# Substitutions in a nanobody against a plasmid stabilization protein

The target is a bacterial plasmid stabilization system protein.

Target sequence: MREISFSSSFKRSFKKRIKGNVDLEAKFWQKVERFTADPFDQSLKTHKLSGKLDELWSFSVDYDARVLFYFTDEGNAVFVDIGSHDEVY

Starting nanobody, numbered sequentially along the chain: EVQLVESGGGVVQPGGSLRLSCAASGFSIDSYFMYWYRQAAGIERELIASISPLGTTNYVDSVKGRFTISRDNSENTMYLQMNSLRAEDTGLYYCATSSIRRPREISVWGQGTLVTVSS

Computed backbone of the complex, before any changes:
Amino acid sequence: MREISFSSSFKRSFKKRIKGNVDLEAKFWQKVERFTADPFDQSLKTHKLSGKLDELWSFSVDYDARVLFYFTDEGNAVFVDIGSHDEVY
Amino acid sequence: EVQLVESGGGVVQPGGSLRLSCAASGFSIDSYFMYWYRQAAGIERELIASISPLGTTNYVDSVKGRFTISRDNSENTMYLQMNSLRAEDTGLYYCATSSIRRPREISVWGQGTLVTVSS
């Protein structure tokens, strides 16, 4: 069973990001549902980040928002940030 | 065993306040959507308030501004603060959860706590 945890930094970024964007949270939970079924579902556009962000991945919430996360040894996921491409990379 | 136990219901006069509690056991509420439903006599159970794992709340219009849903993850408990109560708020109040895996499916229901608003 894959569990998802939200870091303190993720929670702060999430609250900041949804301010004034009421549809973003609905899209986020829709994508998280897909993520729990298959983190590599094509609609998520999941990518491993290179070099300096070792073992981090991202997936797309919408055209302007991505989630940064990593997998634990148990195969669970920890979400650590959300924002635009420029903000999270 | 996953359980939800409501408390805090009772008899209150119109304009009064009550605070309902929903204590969870057998799981951590951190990663769950939490809901309050209400059932008046002769009516199907209706969703009245929700709170996401990340703290976003939603309410039906009939309770907006009067009711406040909140969660305290350290106590593994959800609350419903009900203010300015009216006779139409009388009913059986249930807490419920869904997981982020299957957010549209209620996984656990409480047994309900009765709220009666009468003079």

Every structure and outcome here is a computed prediction, with nothing measured at the bench.

## T56V

Would you expect T56V to help this binder engage the target?

Prediction: No, it should greatly hinder engagement. In the starting design, our first baseline, CDR2 residue Thr56 rests against the target's Glu25 and hydrogen-bonds to it. Valine has a similar shape but no hydroxyl, and the mutant has no reliable pose, suggesting that this bond matters.

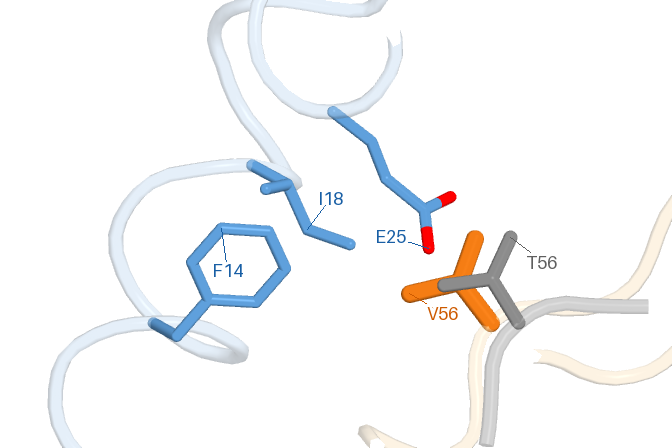
T56V near target Phe14, Ile18 and Glu25, with the old side chain gray, the new one orange and target residues blue. These views use one predicted model apiece and draw its polar contacts as dashes; the text follows the consensus of the predictions, so the two can differ.

## R101L

Good or bad for binding: R101L?

Prediction: Very bad. Arg101 in CDR3 touches target Met1 and Thr36 and hydrogen-bonds to the backbone of target Arg2. With leucine, the binder cannot be placed with confidence. A branched, greasy side chain may suit this partly polar spot poorly.

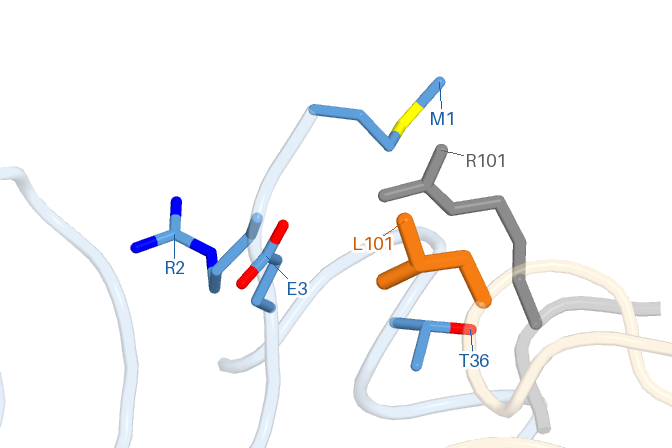
R101L beside target Met1, Arg2, Glu3 and Thr36.

## R104N

What does R104N do to binding?

Prediction: It should weaken binding. Arg104 in CDR3 forms a salt bridge with target Glu33. Asparagine is shorter and uncharged, which probably explains why the mutant's pose becomes uncertain.

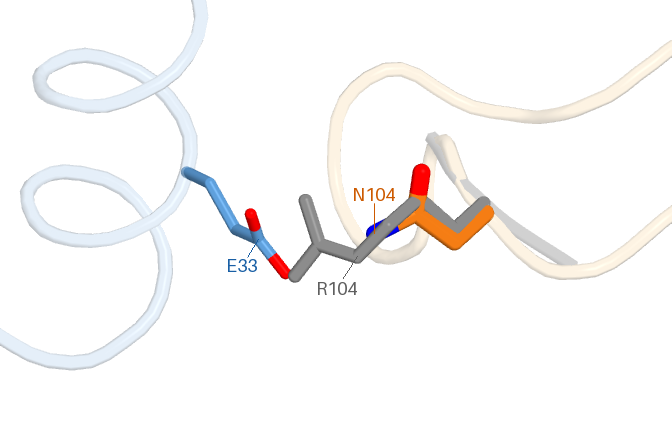
R104N beside target Glu33.

## F33W

Is F33W beneficial, detrimental or neutral?

Prediction: Strongly detrimental. Phe33 in CDR1 lies against target Trp29. Tryptophan is also aromatic, yet no convincing complex emerges, perhaps because its double ring needs more room.

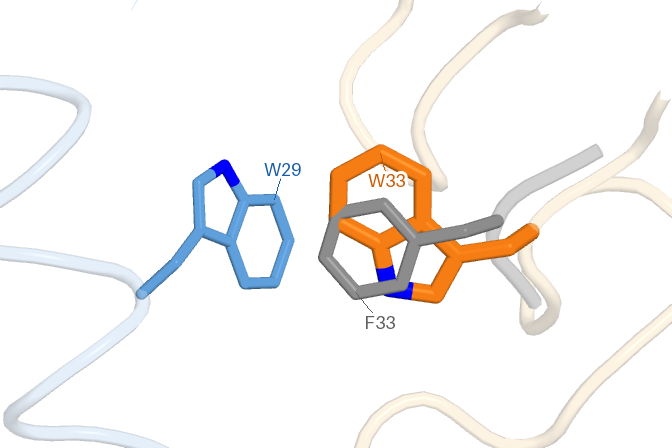
F33W beside target Trp29.

## R101F

Would you expect R101F to improve engagement?

Prediction: No, engagement should suffer badly. Arginine's contacts with target Met1, Arg2 and Thr36 give way to an uncertain pose. As with leucine, hydrophobic bulk seems unwelcome here.

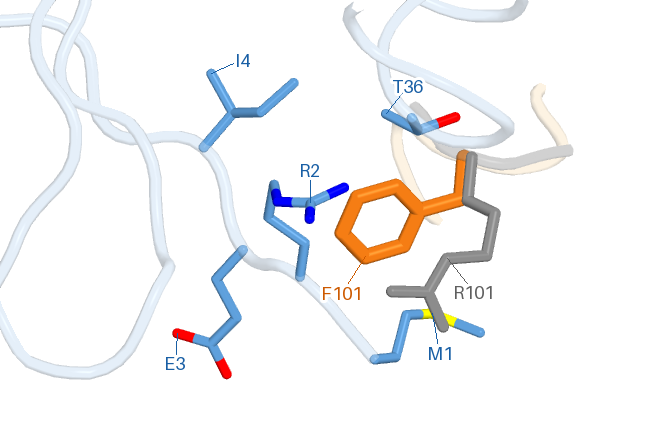
R101F with target Met1 through Ile4 and Thr36.

## L54Y

Is L54Y good or bad for binding?

Prediction: Very bad. Leu54 in CDR2 nestles among target Phe6, Phe10, Phe14, Phe28 and Trp29. Tyrosine brings a rigid ring and a hydroxyl to this aromatic pocket, and the lack of a dependable pose may reflect crowding.

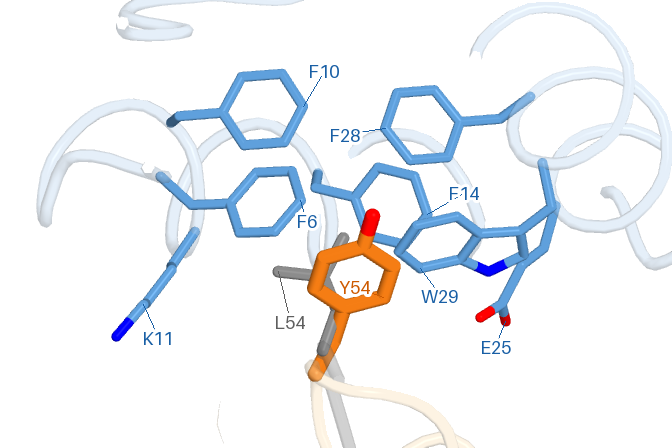
L54Y laid onto the baseline pose, among target residues including Phe6, Phe10, Phe14, Phe28 and Trp29.

## I100Y

What does I100Y do to binding?

Prediction: Binding is expected to weaken. Ile100 in CDR3 covers a hydrophobic patch formed by target Ile4, Trp29 and Val32. The mutant's placement is unclear, and a flat ring may fit here less well than a branched chain.

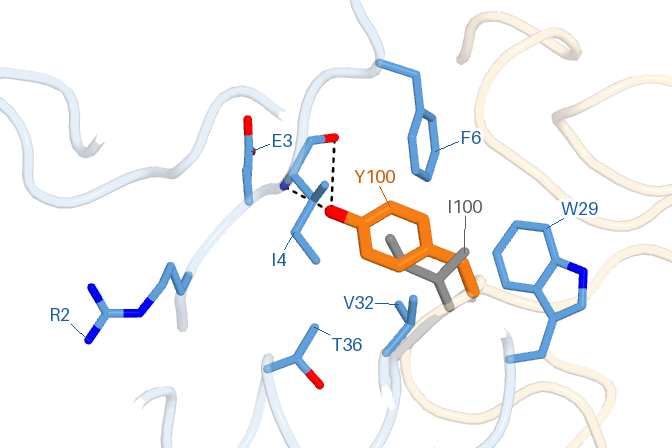
I100Y near target residues including Ile4, Trp29, Val32 and Thr36.

## I100R

Which label fits I100R: beneficial, detrimental or neutral?

Prediction: Highly detrimental. No trustworthy arrangement replaces isoleucine's packing against target Ile4, Trp29 and Val32. Burying a long, charged side chain on that nonpolar surface is probably costly.

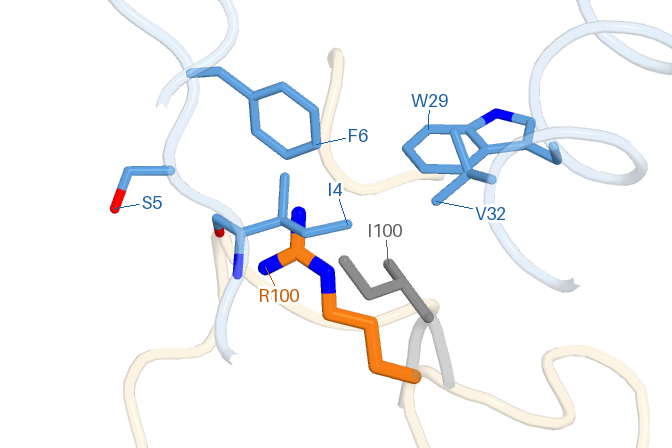
I100R laid onto the baseline pose, with target Ile4, Ser5, Phe6, Trp29 and Val32.

## I100S

Should I100S help the binder engage its target?

Prediction: No, it should be a major hindrance. Serine is probably too small and polar to cover target Ile4, Trp29 and Val32 as isoleucine does, and the modelled complex is unreliable.

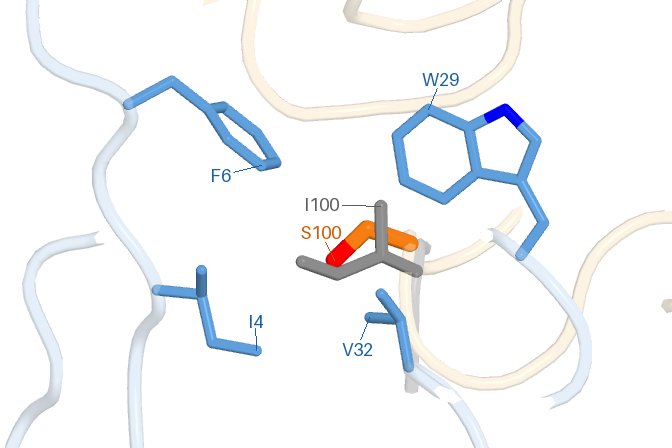
I100S laid onto the baseline pose, with target Ile4, Phe6, Trp29 and Val32.

## R104Y

Good or bad for binding: R104Y?

Prediction: Very bad. Tyrosine cannot reproduce arginine's salt bridge to target Glu33, and the pose is left in doubt. Both tyrosine and asparagine can donate hydrogen bonds, so the missing ingredient is likely the positive charge.

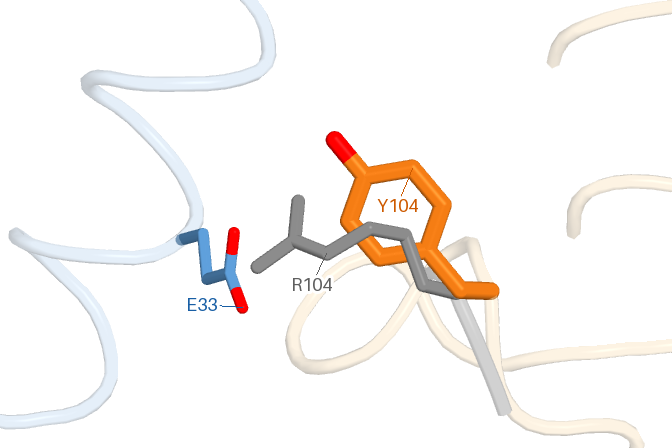
R104Y beside target Glu33.

## L54F

How does L54F affect binding?

Prediction: It should weaken binding sharply. Leucine sits in the target's aromatic pocket, whereas the phenylalanine mutant has no well-defined placement. Tyrosine's hydroxyl therefore seems an incomplete explanation for L54Y, and the ring's size or shape is the likelier problem.

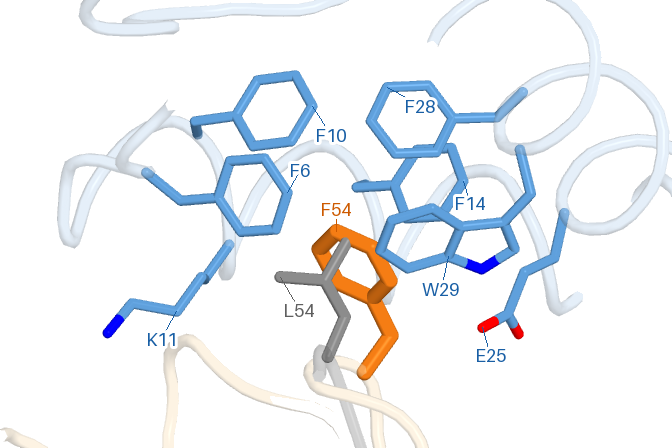
L54F among target residues including Phe6, Phe10, Phe14, Phe28 and Trp29.

## I100F

Is I100F beneficial, detrimental or neutral?

Prediction: Strongly detrimental. Phenylalanine is hydrophobic like isoleucine, but yields no credible pose on target Ile4, Trp29 and Val32. Shape appears to matter too, though the contacts do not explain why tyrosine does less harm.

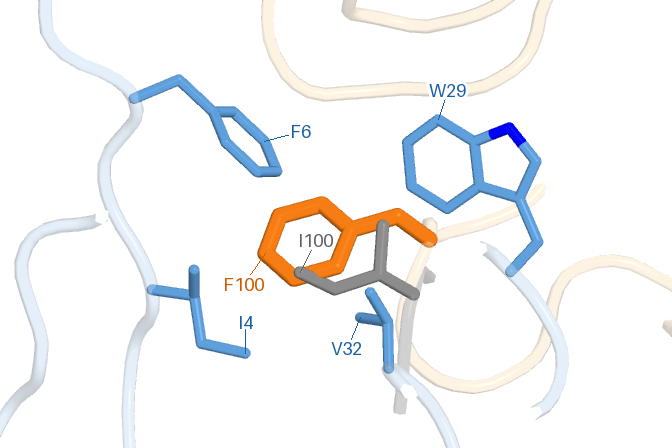
I100F with target Ile4, Phe6, Trp29 and Val32.

## R101S

Would you expect R101S to help engagement?

Prediction: Yes, it should help. Serine still touches target Met1 and Thr36 but gives up the hydrogen bond to the target's Arg2 backbone, so that bond appears dispensable. A small polar residue may settle here more easily than arginine, leucine or phenylalanine. This mutant replaces the starting design as the baseline.

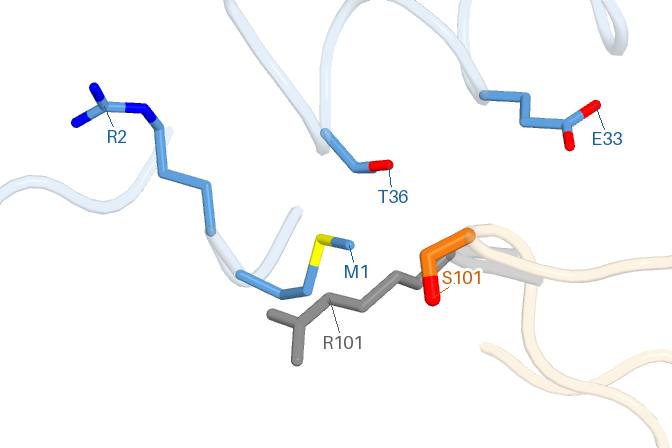
R101S with target Met1, Arg2, Glu33 and Thr36.

## S31T

Good or bad for binding: adding S31T?

Prediction: Good. Ser31 in CDR1 hydrogen-bonds to the backbone of target Ile4, while threonine instead leans against target Phe6. Its extra methyl group plausibly supplies packing worth more than the lost bond. The baseline now carries both R101S and S31T.

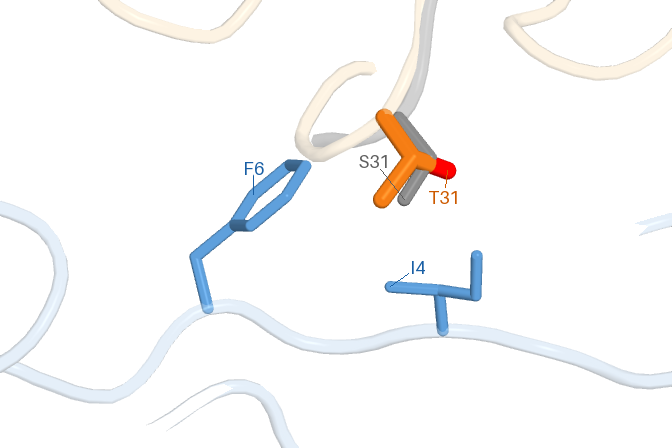
S31T beside target Ile4 and Phe6.

## P53I

What does P53I do to binding?

Prediction: It should weaken binding greatly. Pro53 in CDR2 contacts target Trp29. Isoleucine keeps that contact and also reaches target Phe6, but the binder's Thr31 loses its own hold on Phe6. Proline's constrained backbone may shape the loop in a way that added packing cannot replace.

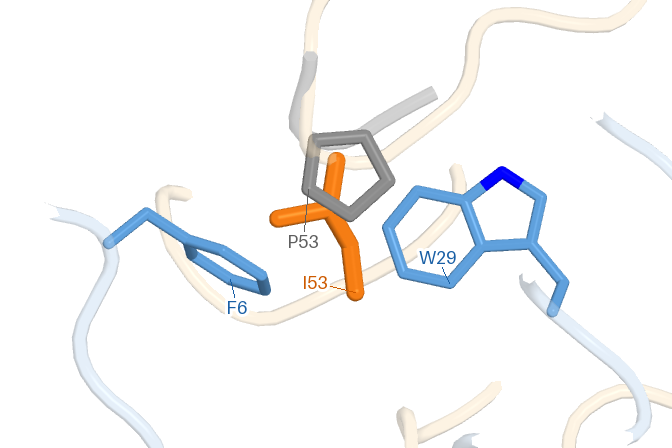
P53I beside target Phe6 and Trp29.

## I100V

Which label fits I100V: beneficial, detrimental or neutral?

Prediction: Neutral. In the current baseline, Ile100 touches target Ile4, Trp29, Val32 and Thr36. Valine, one carbon smaller, loses only Thr36, suggesting that a branched aliphatic side chain on the core patch is enough. The baseline keeps isoleucine.

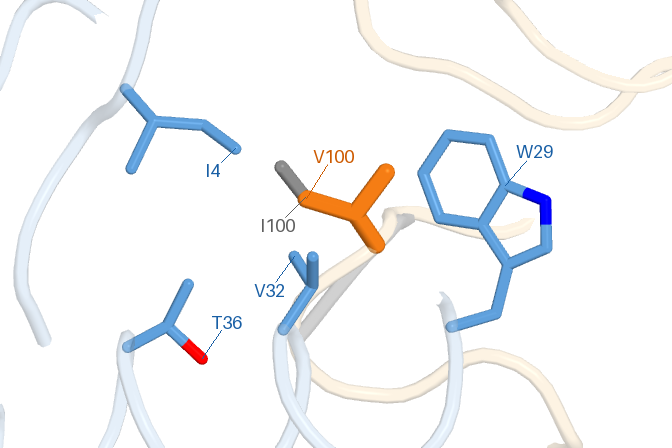
I100V with target Ile4, Trp29, Val32 and Thr36.

## D30I

Would you expect D30I to help the binder engage?

Prediction: No, it should hinder engagement. Asp30 in CDR1 only grazes target Phe6. Isoleucine finds no consistent partner, and the neighboring Thr31 loses its contact with that ring. The effect may be indirect, through the shape of CDR1.

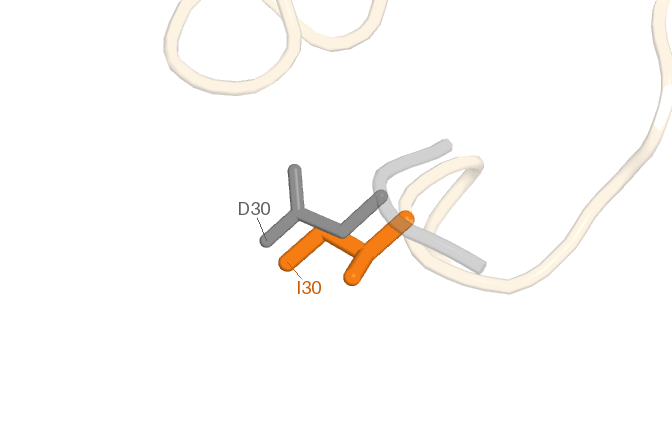
D30I, with no target residue close enough to draw.

## F33L

Is F33L good or bad for binding?

Prediction: Very bad. Leucine loses Phe33's contact with target Trp29 and finds no lasting replacement. Binder Thr56 gains packing and a hydrogen bond with Trp29, binder Ile100 trades target Val32 and Thr36 for Phe6, and binder Thr31 leaves Phe6. Taken with F33W, this suggests that a phenyl ring is the size that keeps the interface aligned.

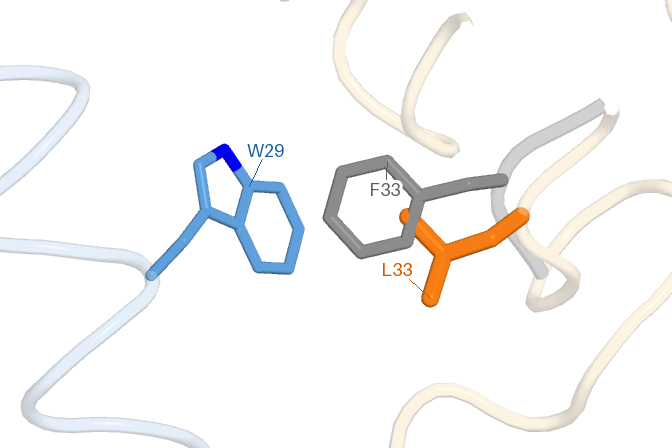
F33L beside target Trp29.

## P53L

What does P53L do to binding?

Prediction: Binding should be much weaker. Leucine touches target Trp29 as proline does, and binder Leu54 gains a contact with target Lys11, but binder Thr31 again parts from target Phe6. As with P53I, losing proline may disturb the loop's geometry.

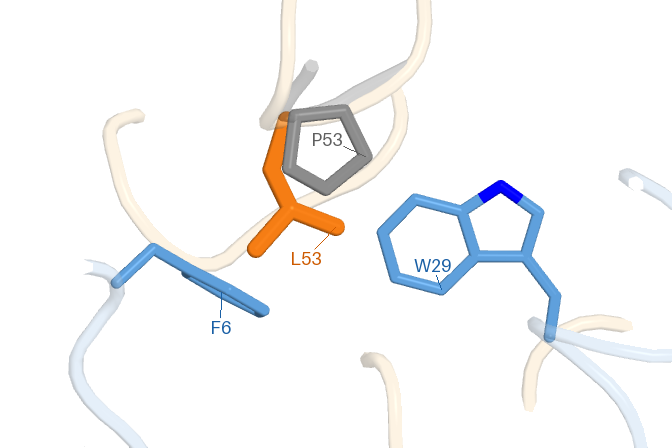
P53L beside target Phe6 and Trp29.

## The design with S31T and R101S

The best design overall carries S31T and R101S. It is predicted to be far better than the starting nanobody, and its interface is modelled with confidence.

Final sequence: EVQLVESGGGVVQPGGSLRLSCAASGFSIDTYFMYWYRQAAGIERELIASISPLGTTNYVDSVKGRFTISRDNSENTMYLQMNSLRAEDTGLYYCATSSISRPREISVWGQGTLVTVSS

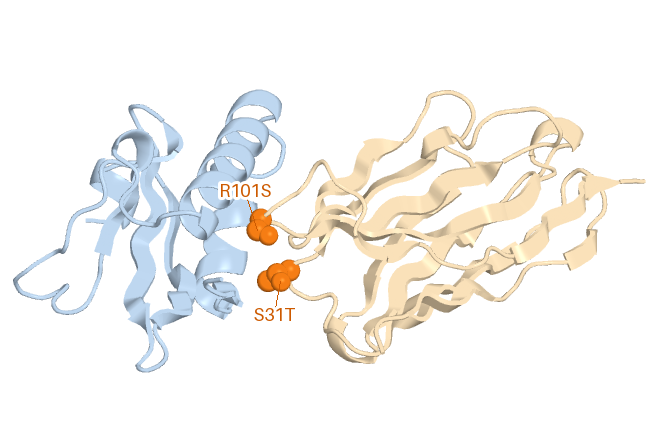
The whole final complex, with the target pale blue, the binder pale orange and the substituted Thr31 and Ser101 side chains as orange spheres.

## What this target wants from a binder

The predictions favor closely fitted packing around target Trp29, supplied by binder Phe33, Ser52, Pro53, Leu54 and Ile100. They prefer phenylalanine at 33, proline at 53 and leucine at 54, where it fills the target's aromatic pocket. Position 100 takes isoleucine or valine.

Around that core, they favor binder Thr56 with its hydroxyl on target Glu25, and binder Arg104 with its charge on target Glu33, which binder Pro103 also touches. The gains come from small polar side chains: threonine at 31 against target Phe6, and serine at 101 against target Thr36.

They argue against rings at binder positions 54 and 100, charged or small polar residues at 100, bulky hydrophobic residues at 101 and isoleucine at 30. Resizing Phe33, replacing Pro53 or removing the partner of either target glutamate also fares poorly. Here, a new contact is no guarantee of better predicted binding, especially when established packing is lost along the way.